A tryptophan on a helical face of the target, kinesin light chain from Agaricus bisporus var. burnettii, lies between a leucine and a cluster of glutamates. An 83-residue minibinder is modelled against this face, meeting it mainly through its second helix and second strand. All structures here are predicted, and every verdict on binding comes from computation rather than measurement.

Target: MTSPAEGPPLRLLALDGGGIRGLSELLVLKEVMHQLMGVLSGLALVYSEQGQWKEAEALQMMVMEKRKRLLGDDHPHTLTSMGNLALTYWNLGQREEAEELEVMMEKRQQLSDDDYDC

Starting binder: DTIEVEVELSKDASRKESRAKAREALKKLGLSDFVIKILARQMAIKGDMTQSFVVDGKTVTVEAKASIDKDGKPSTVTTVIAQ

Predicted complex (target, then binder):
Amino acid sequence: MTSPAEGPPLRLLALDGGGIRGLSELLVLKEVMHQLMGVLSGLALVYSEQGQWKEAEALQMMVMEKRKRLLGDDHPHTLTSMGNLALTYWNLGQREEAEELEVMMEKRQQLSDDDYDC
Amino acid sequence: DTIEVEVELSKDASRKESRAKAREALKKLGLSDFVIKILARQMAIKGDMTQSFVVDGKTVTVEAKASIDKDGKPSTVTTVIAQ
Repeated sequence: MTSPAEGPPLRLLALDGGGIRGLSELLVLKEVMHQLMGVLSGLALVYSEQGQWKEAEALQMMVMEKRKRLLGDDHPHTLTSMGNLALTYWNLGQREEAEELEVMMEKRQQLSDDDYDC
Repeated sequence: DTIEVEVELSKDASRKESRAKAREALKKLGLSDFVIKILARQMAIKGDMTQSFVVDGKTVTVEAKASIDKDGKPSTVTTVIAQ
């Protein structure tokens, strides 16, 4: 017998239950969002392969923004997303936007604990 | 029409040294300098990862794997294919 609690609406309501007991549920949500960002990055590639760079840009911006919030500005996946978006801007002929992202990536890497921090 | 480059980057090398080595190796791919700059920066990012993107009319695939060099030191071996 499958309980109604396995339904998506009920599980989403339980996640909204909040409080201190919601911390483990927030961690699960963060992991789901992380995996989803990977899938969306793959979809953006498909759009790019089809020459649909504006659609790729929209997905890549969303992925980059979510990764910044979930993982931080210096996380490898966040930096990869910034690079992917820069290349999409380059393909669109939006050189200024592409170069602004490259500058931002450089600043992020200069702030990391790599050998730049000397 | 398919060009493949393999680059080994020591974990002991600075990020700047790693990017410079990667940029030099990537010159063979026939890509814009801006694109090579972005790729080299991404290659200096640690960890195993595989990425593909379309740029300069080519599909570029980057695969980075953790490895151990011939001196027994940690390294990253990155294969970049432009097709």

Each round mutates the parent, the best binder so far.

## Round 1: Q42K and I45S

Problem: What do Q42K and I45S do together in the second helix?

Solution: Predicted binding is about unchanged, and the parent stays. Lys42 trades a hydrogen bond to the target's Thr80 backbone for one to its Asn84. Ser45 gives up isoleucine's contact with target Pro76 and Leu79. The separate effects are unknown.

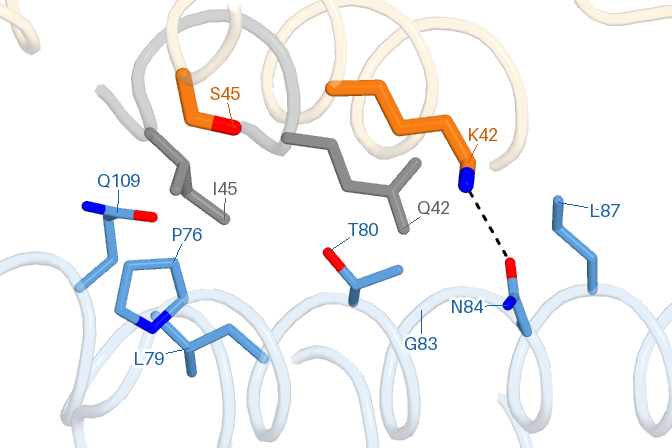
Q42K and I45S near target Pro76, Leu79, Thr80 and Asn84, with old side chains gray, new ones orange and target residues blue. In every panel, a dashed line is a polar contact in that particular model; the text goes by what most predictions agree on, which may be fewer bonds.

## Round 2: F34E and K37I

Problem: How do F34E and K37I fare earlier in that helix?

Solution: The pair is computed to be highly unfavorable and is dropped. Phe34 lay against target Ala86, Trp90, Ala98, Glu99 and Glu102, and Lys37 against Glu102; the variant cannot be placed reliably. Added negative charge near glutamates may repel, but neither mutation is isolated.

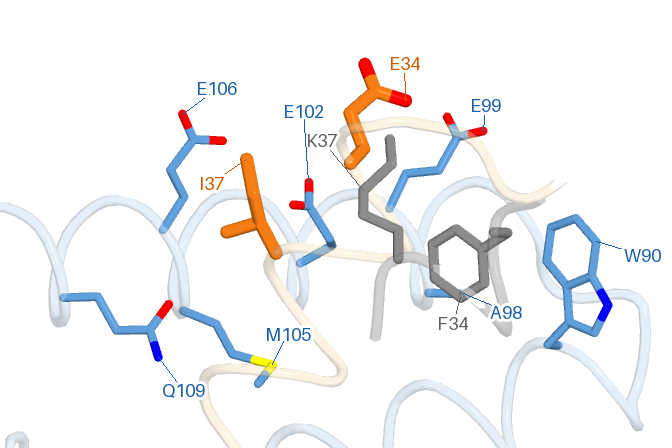
F34E and K37I laid onto the parent's pose, near target Trp90, Glu99 and Glu102.

## Round 3: F34Y

Problem: What about F34Y, which adds a hydroxyl to the ring?

Solution: Predicted binding holds level, so Phe34 stays. Tyrosine keeps most of the packing, loses target Glu99 and hydrogen-bonds to the target's Ala98 backbone. The shared ring probably does the work.

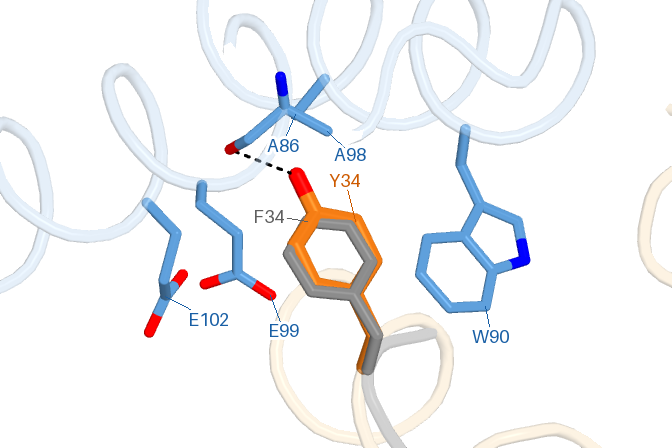
F34Y beside target Trp90, Ala98 and Glu102.

## Round 4: F53Q

Problem: What follows from F53Q in the second strand?

Solution: The variant is predicted to bind more tightly and becomes the parent. Glutamine touches target Leu87 as phenylalanine did, while binder Ser32 loses contact with target Trp90. These contacts do not explain the gain.

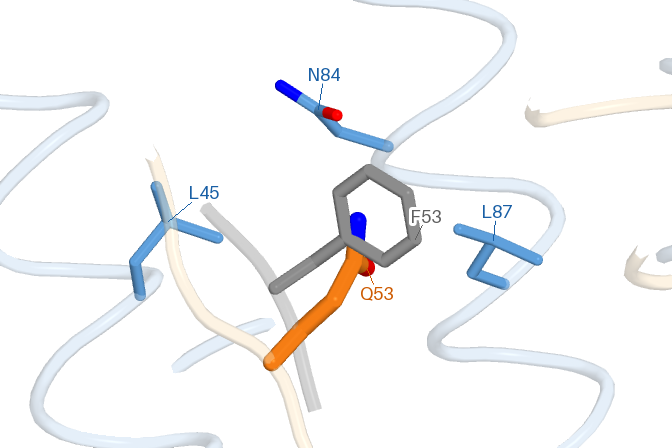
F53Q near target Leu45, Asn84 and Leu87.

## Round 5: R41S

Problem: How does the second helix respond to R41S?

Solution: Predicted binding is stronger, and R41S is carried forward. Arginine's salt bridges to target Glu102 and Glu106 disappear, but serine keeps the contact with target Met105 and the backbone hydrogen bond to Gln109. Binder Arg15 and Lys16 gain backbone hydrogen bonds to target Asp113, while binder Arg19 switches from Asp113 to Gln109. A smaller side chain may let the first helix settle better.

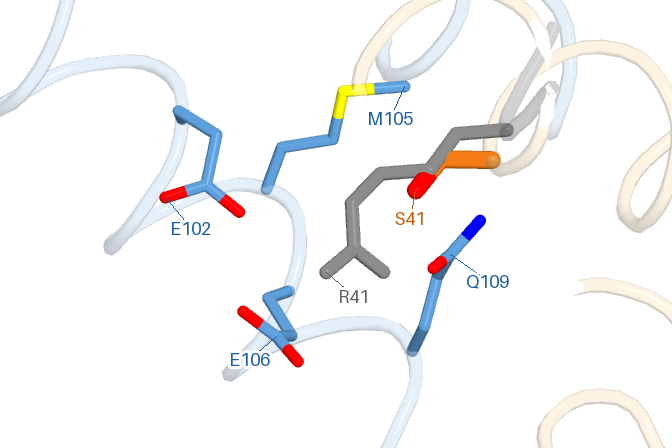
R41S facing target Glu102, Met105, Glu106 and Gln109.

## Round 6: S32V

Problem: What does S32V do in the loop before the second helix?

Solution: The variant is predicted to bind far more weakly and is discarded. Ser32 touched and hydrogen-bonded to target Trp90; with valine, no dependable pose emerges. Valine lacks the hydroxyl, and its branch may crowd the loop.

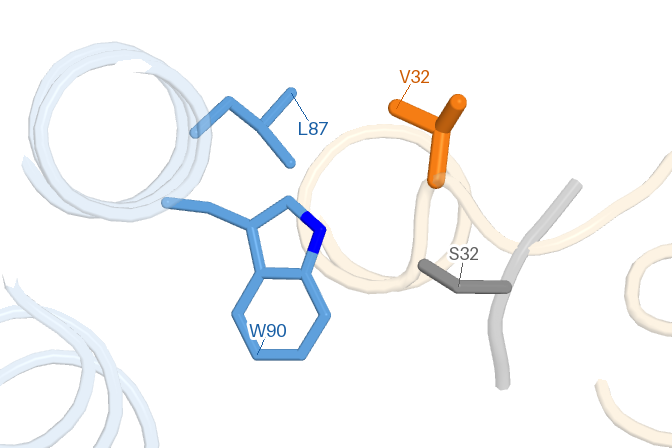
S32V laid onto the parent's pose, near target Leu87 and Trp90.

## Round 7: K16V

Problem: Does K16V in the first helix change anything?

Solution: The computed effect is neutral, leaving the parent in place. Lys16 touched target Asp115 and made a backbone hydrogen bond to Asp113, which valine merely grazes. These contacts seem dispensable.

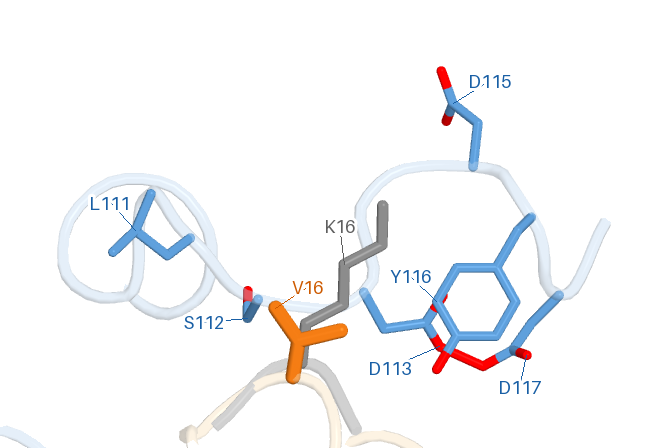
K16V near target Asp113 and Asp115.

## Round 8: K37F

Problem: How does an aromatic ring, K37F, fare in the second helix?

Solution: Predicted binding is weaker, so Lys37 stays. Phenylalanine extends lysine's contact with target Glu102 to Glu106, but binder Arg15 and Lys16 lose hydrogen bonds to the target's Ser112–Asp113 stretch. A rigid, bulky ring probably suits this acidic surface poorly.

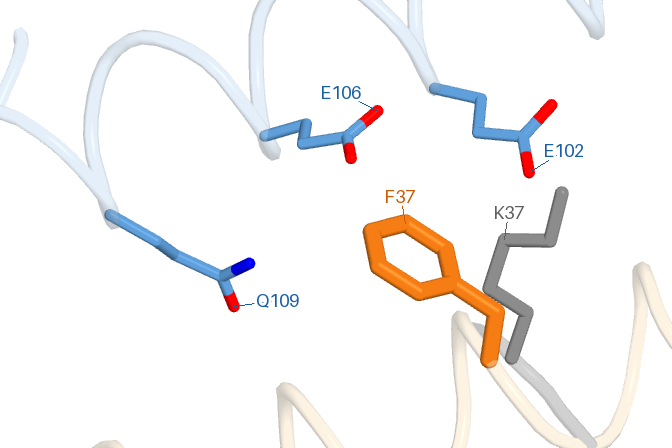
K37F against target Glu102, Glu106 and Gln109.

## Round 9: K37M

Problem: And K37M at the same position?

Solution: Predicted binding hardly moves, and the parent is retained. Methionine rests against target Glu102 as lysine did, and binder Arg19 gains a salt bridge to target Glu106. A slim, flexible chain seems sufficient here, even without charge.

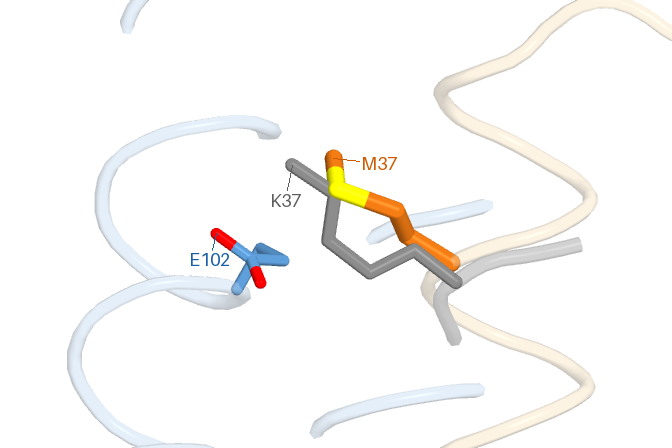
K37M beside target Glu102.

## Round 10: I45P

Problem: What happens with I45P late in the second helix?

Solution: The mutation is computed to be unfavorable and is dropped. Contact with target Pro76 and Leu79 vanishes, as do several hydrogen bonds from the first helix. Serine lost the same packing in round 1 without a net penalty, albeit alongside Q42K, so proline's strain on the helix is the likelier cause.

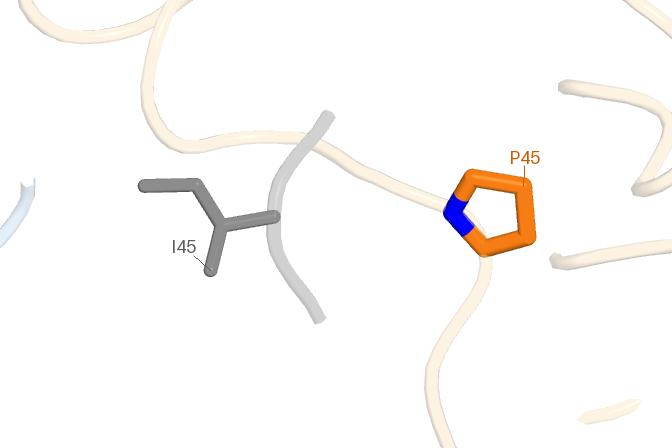
I45P, with the old binder laid onto the new pose.

## Round 11: R19S

Problem: What is the effect of R19S in the first helix?

Solution: The variant is predicted to bind about as well, and the parent stands. Arginine's hydrogen bond to target Gln109 goes, and serine finds no lasting partner. That bond apparently contributes little.

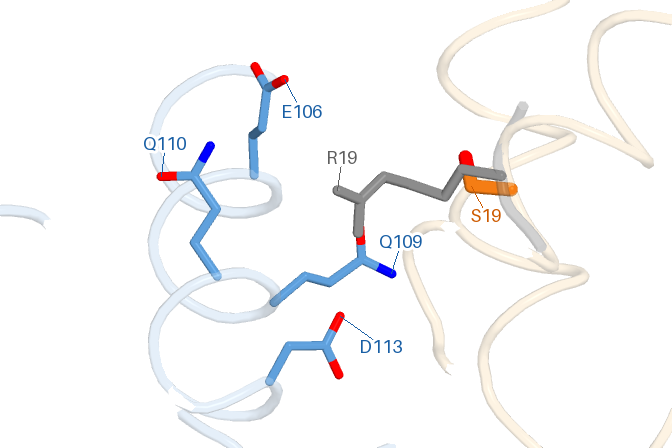
R19S near target Glu106, Gln109 and Asp113.

## Round 12: F34Q

Problem: How does F34Q fare in the second helix?

Solution: Predicted binding is much weaker, so Phe34 remains. Glutamine touches only target Trp90, abandoning Ala86, Ala98, Glu99 and Glu102. Given tyrosine's neutral result, this pocket seems to need a largely nonpolar filling.

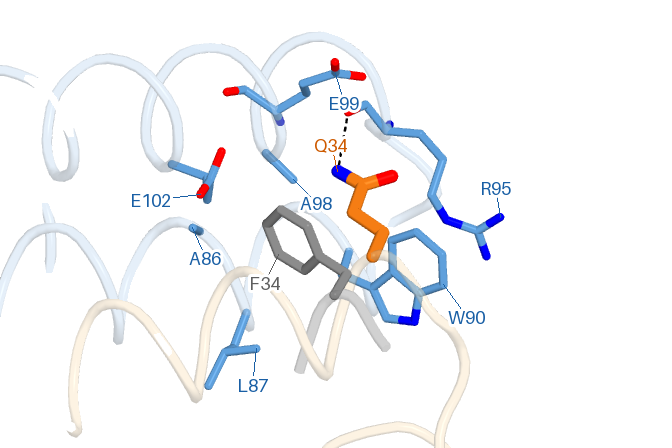
F34Q among target Ala86, Trp90, Ala98 and Glu102.

## Round 13: L39W

Problem: What does the larger side chain of L39W bring to the second helix?

Solution: It is computed to be strongly unfavorable and is set aside. Leucine only brushed target Leu87, whereas tryptophan presses against it, and the first helix loses hydrogen bonds to target Gln109 and Asp113. The bulk may disturb how the binder sits.

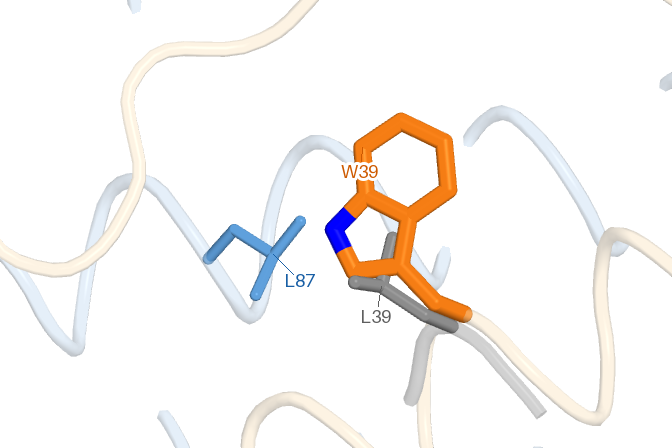
L39W next to target Leu87.

## Round 14: V55D

Problem: What comes of V55D in the second strand?

Solution: The variant is predicted to bind more weakly and is not kept. Valine lay against target Leu87; aspartate makes no stable contact, and the binder shifts position. A charge is probably unwelcome beside this hydrophobic residue.

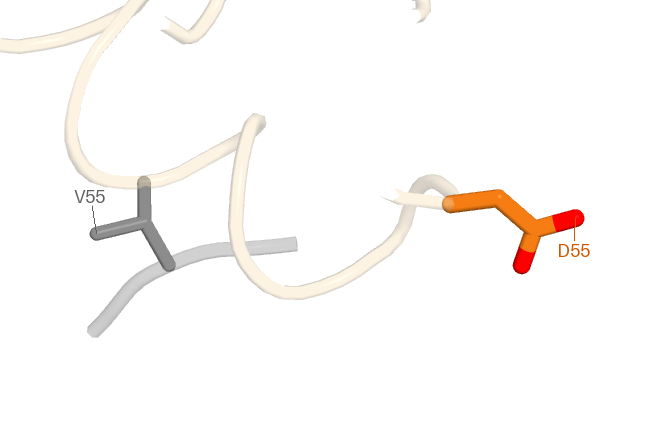
V55D, with the old binder laid onto the new pose.

## Round 15: V35L

Problem: How about V35L, which adds a carbon in the second helix?

Solution: Predicted binding weakens, and Val35 stays. Valine nestled against target Leu87 and Trp90, while leucine only skims Leu87. Both are hydrophobic, so shape probably makes the difference.

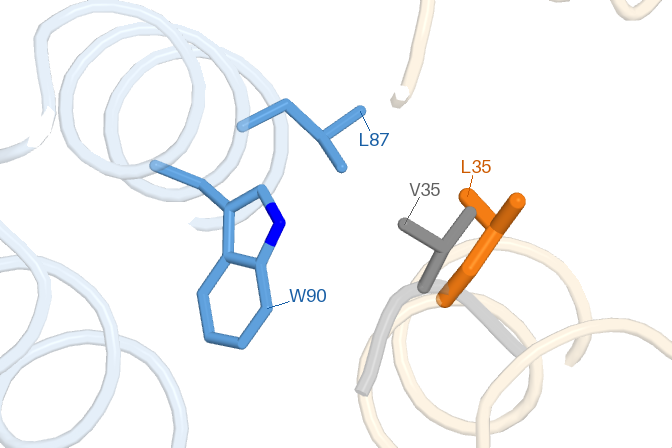
V35L near target Leu87 and Trp90.

## Round 16: F34M and I45L

Problem: What do F34M and I45L do at opposite ends of the second helix?

Solution: Together they are computed to be favorable, giving a new parent. Met34 keeps target Trp90, Glu99 and Glu102 but releases Ala86 and Ala98. Binder Leu45 keeps target Pro76 and Leu79 and adds Gln109, while binder Ser41 gains a hydrogen bond to target Glu102. Both replacements remain hydrophobic and may fit better, though neither can be credited alone.

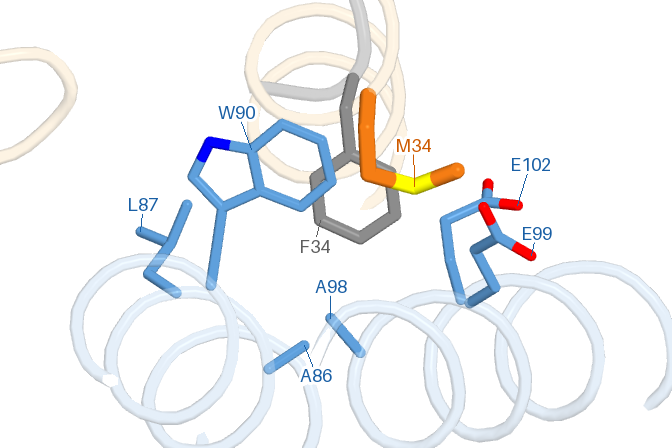
F34M among target Trp90, Glu99 and Glu102.

## Round 17: S52G and V54R

Problem: How do S52G and V54R affect the second strand?

Solution: Predicted binding is much the same, so neither is adopted. Glycine loses serine's hydrogen bond to target Glu49. Arginine, like valine, touches Glu49 and keeps the backbone hydrogen bond to target Asn91, which needs no particular side chain.

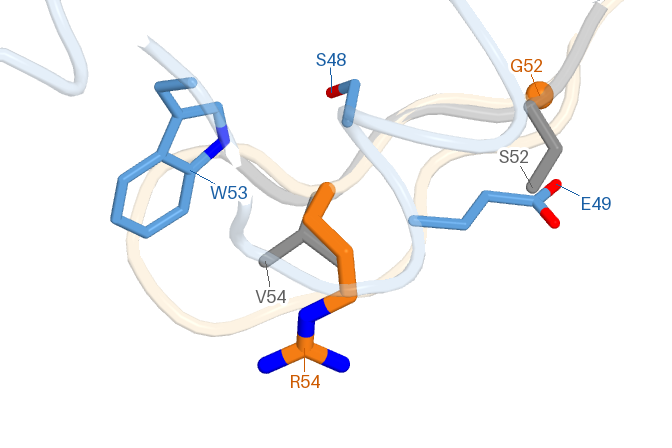
V54R and S52G near target Ser48, Glu49 and Trp53.

## Round 18: S52T

Problem: What does S52T do by itself?

Solution: The computed outcome is a tie, and Ser52 stays. Threonine loses the hydrogen bond to target Glu49 and lightly touches target Leu45, while binder Val54 gains contact with target Trp53. Again the Glu49 bond looks optional.

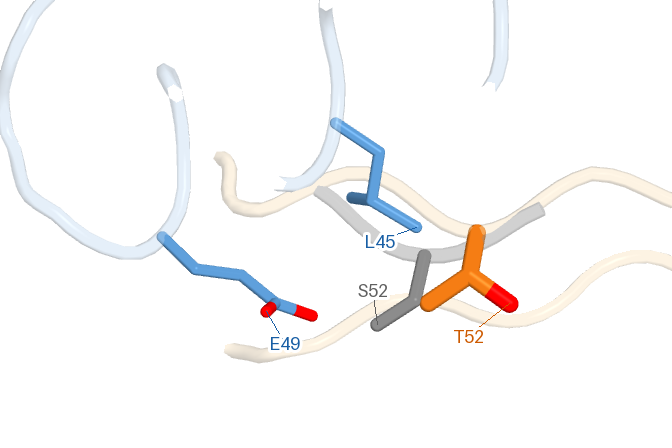
S52T near target Leu45 and Glu49.

## Round 19: G47I

Problem: What happens with G47I in the loop after the second helix?

Solution: The variant is predicted to bind far more weakly and is dropped. Gly47 had no persistent target contact, yet isoleucine leaves the binder without a reliable pose. Contacts cannot explain this; the turn may need a backbone shape that glycine adopts easily.

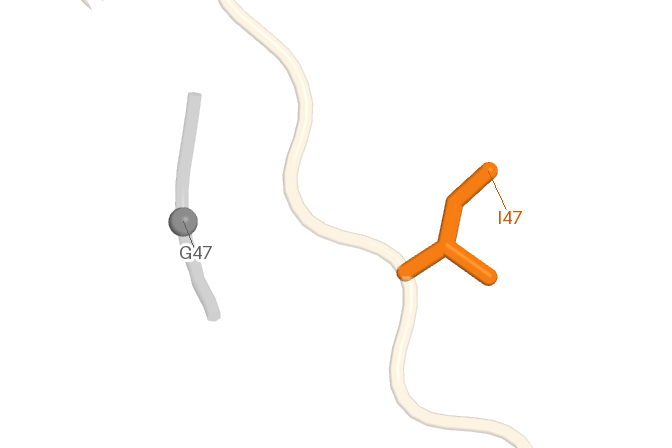
G47I laid onto the parent's pose.

## The resulting design

The best design, from round 16, carries F34M, R41S, I45L and F53Q. Its predicted binding is much stronger than the starting binder's, and its interface is modelled with confidence.

Final binder: DTIEVEVELSKDASRKESRAKAREALKKLGLSDMVIKILASQMALKGDMTQSQVVDGKTVTVEAKASIDKDGKPSTVTTVIAQ

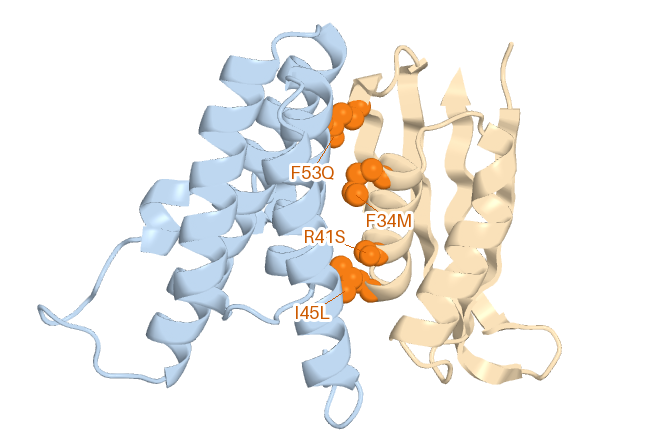
The final complex, with the target pale blue, the binder pale orange and side chains that differ from the start as orange spheres.

## What this target wants

The predictions favor a close hydrophobic fit around the target's Leu87 and Trp90. On the binder, that means methionine or an aromatic ring at 34 and compact valines at 35 and 55. Binder Ile38 also covers this patch, though it was never varied. At the helix's far end, leucine or isoleucine at 45 meets target Pro76 and Leu79.

Around this core, the predictions favor serine at binder positions 32 and 41, a flexible chain at 37, and glutamine at 53, which in the final model hydrogen-bonds to target Ser48 and Thr88. Binder positions 16, 19, 52 and 54 appear tolerant, and salt bridges to the target's glutamates do not guarantee a gain.

They disfavor glutamine and probably glutamate at binder position 34, aspartate at 55, extra bulk at 35, 37 or 39, proline at 45, and branched hydrophobic replacements for the loop residues Ser32 and Gly47.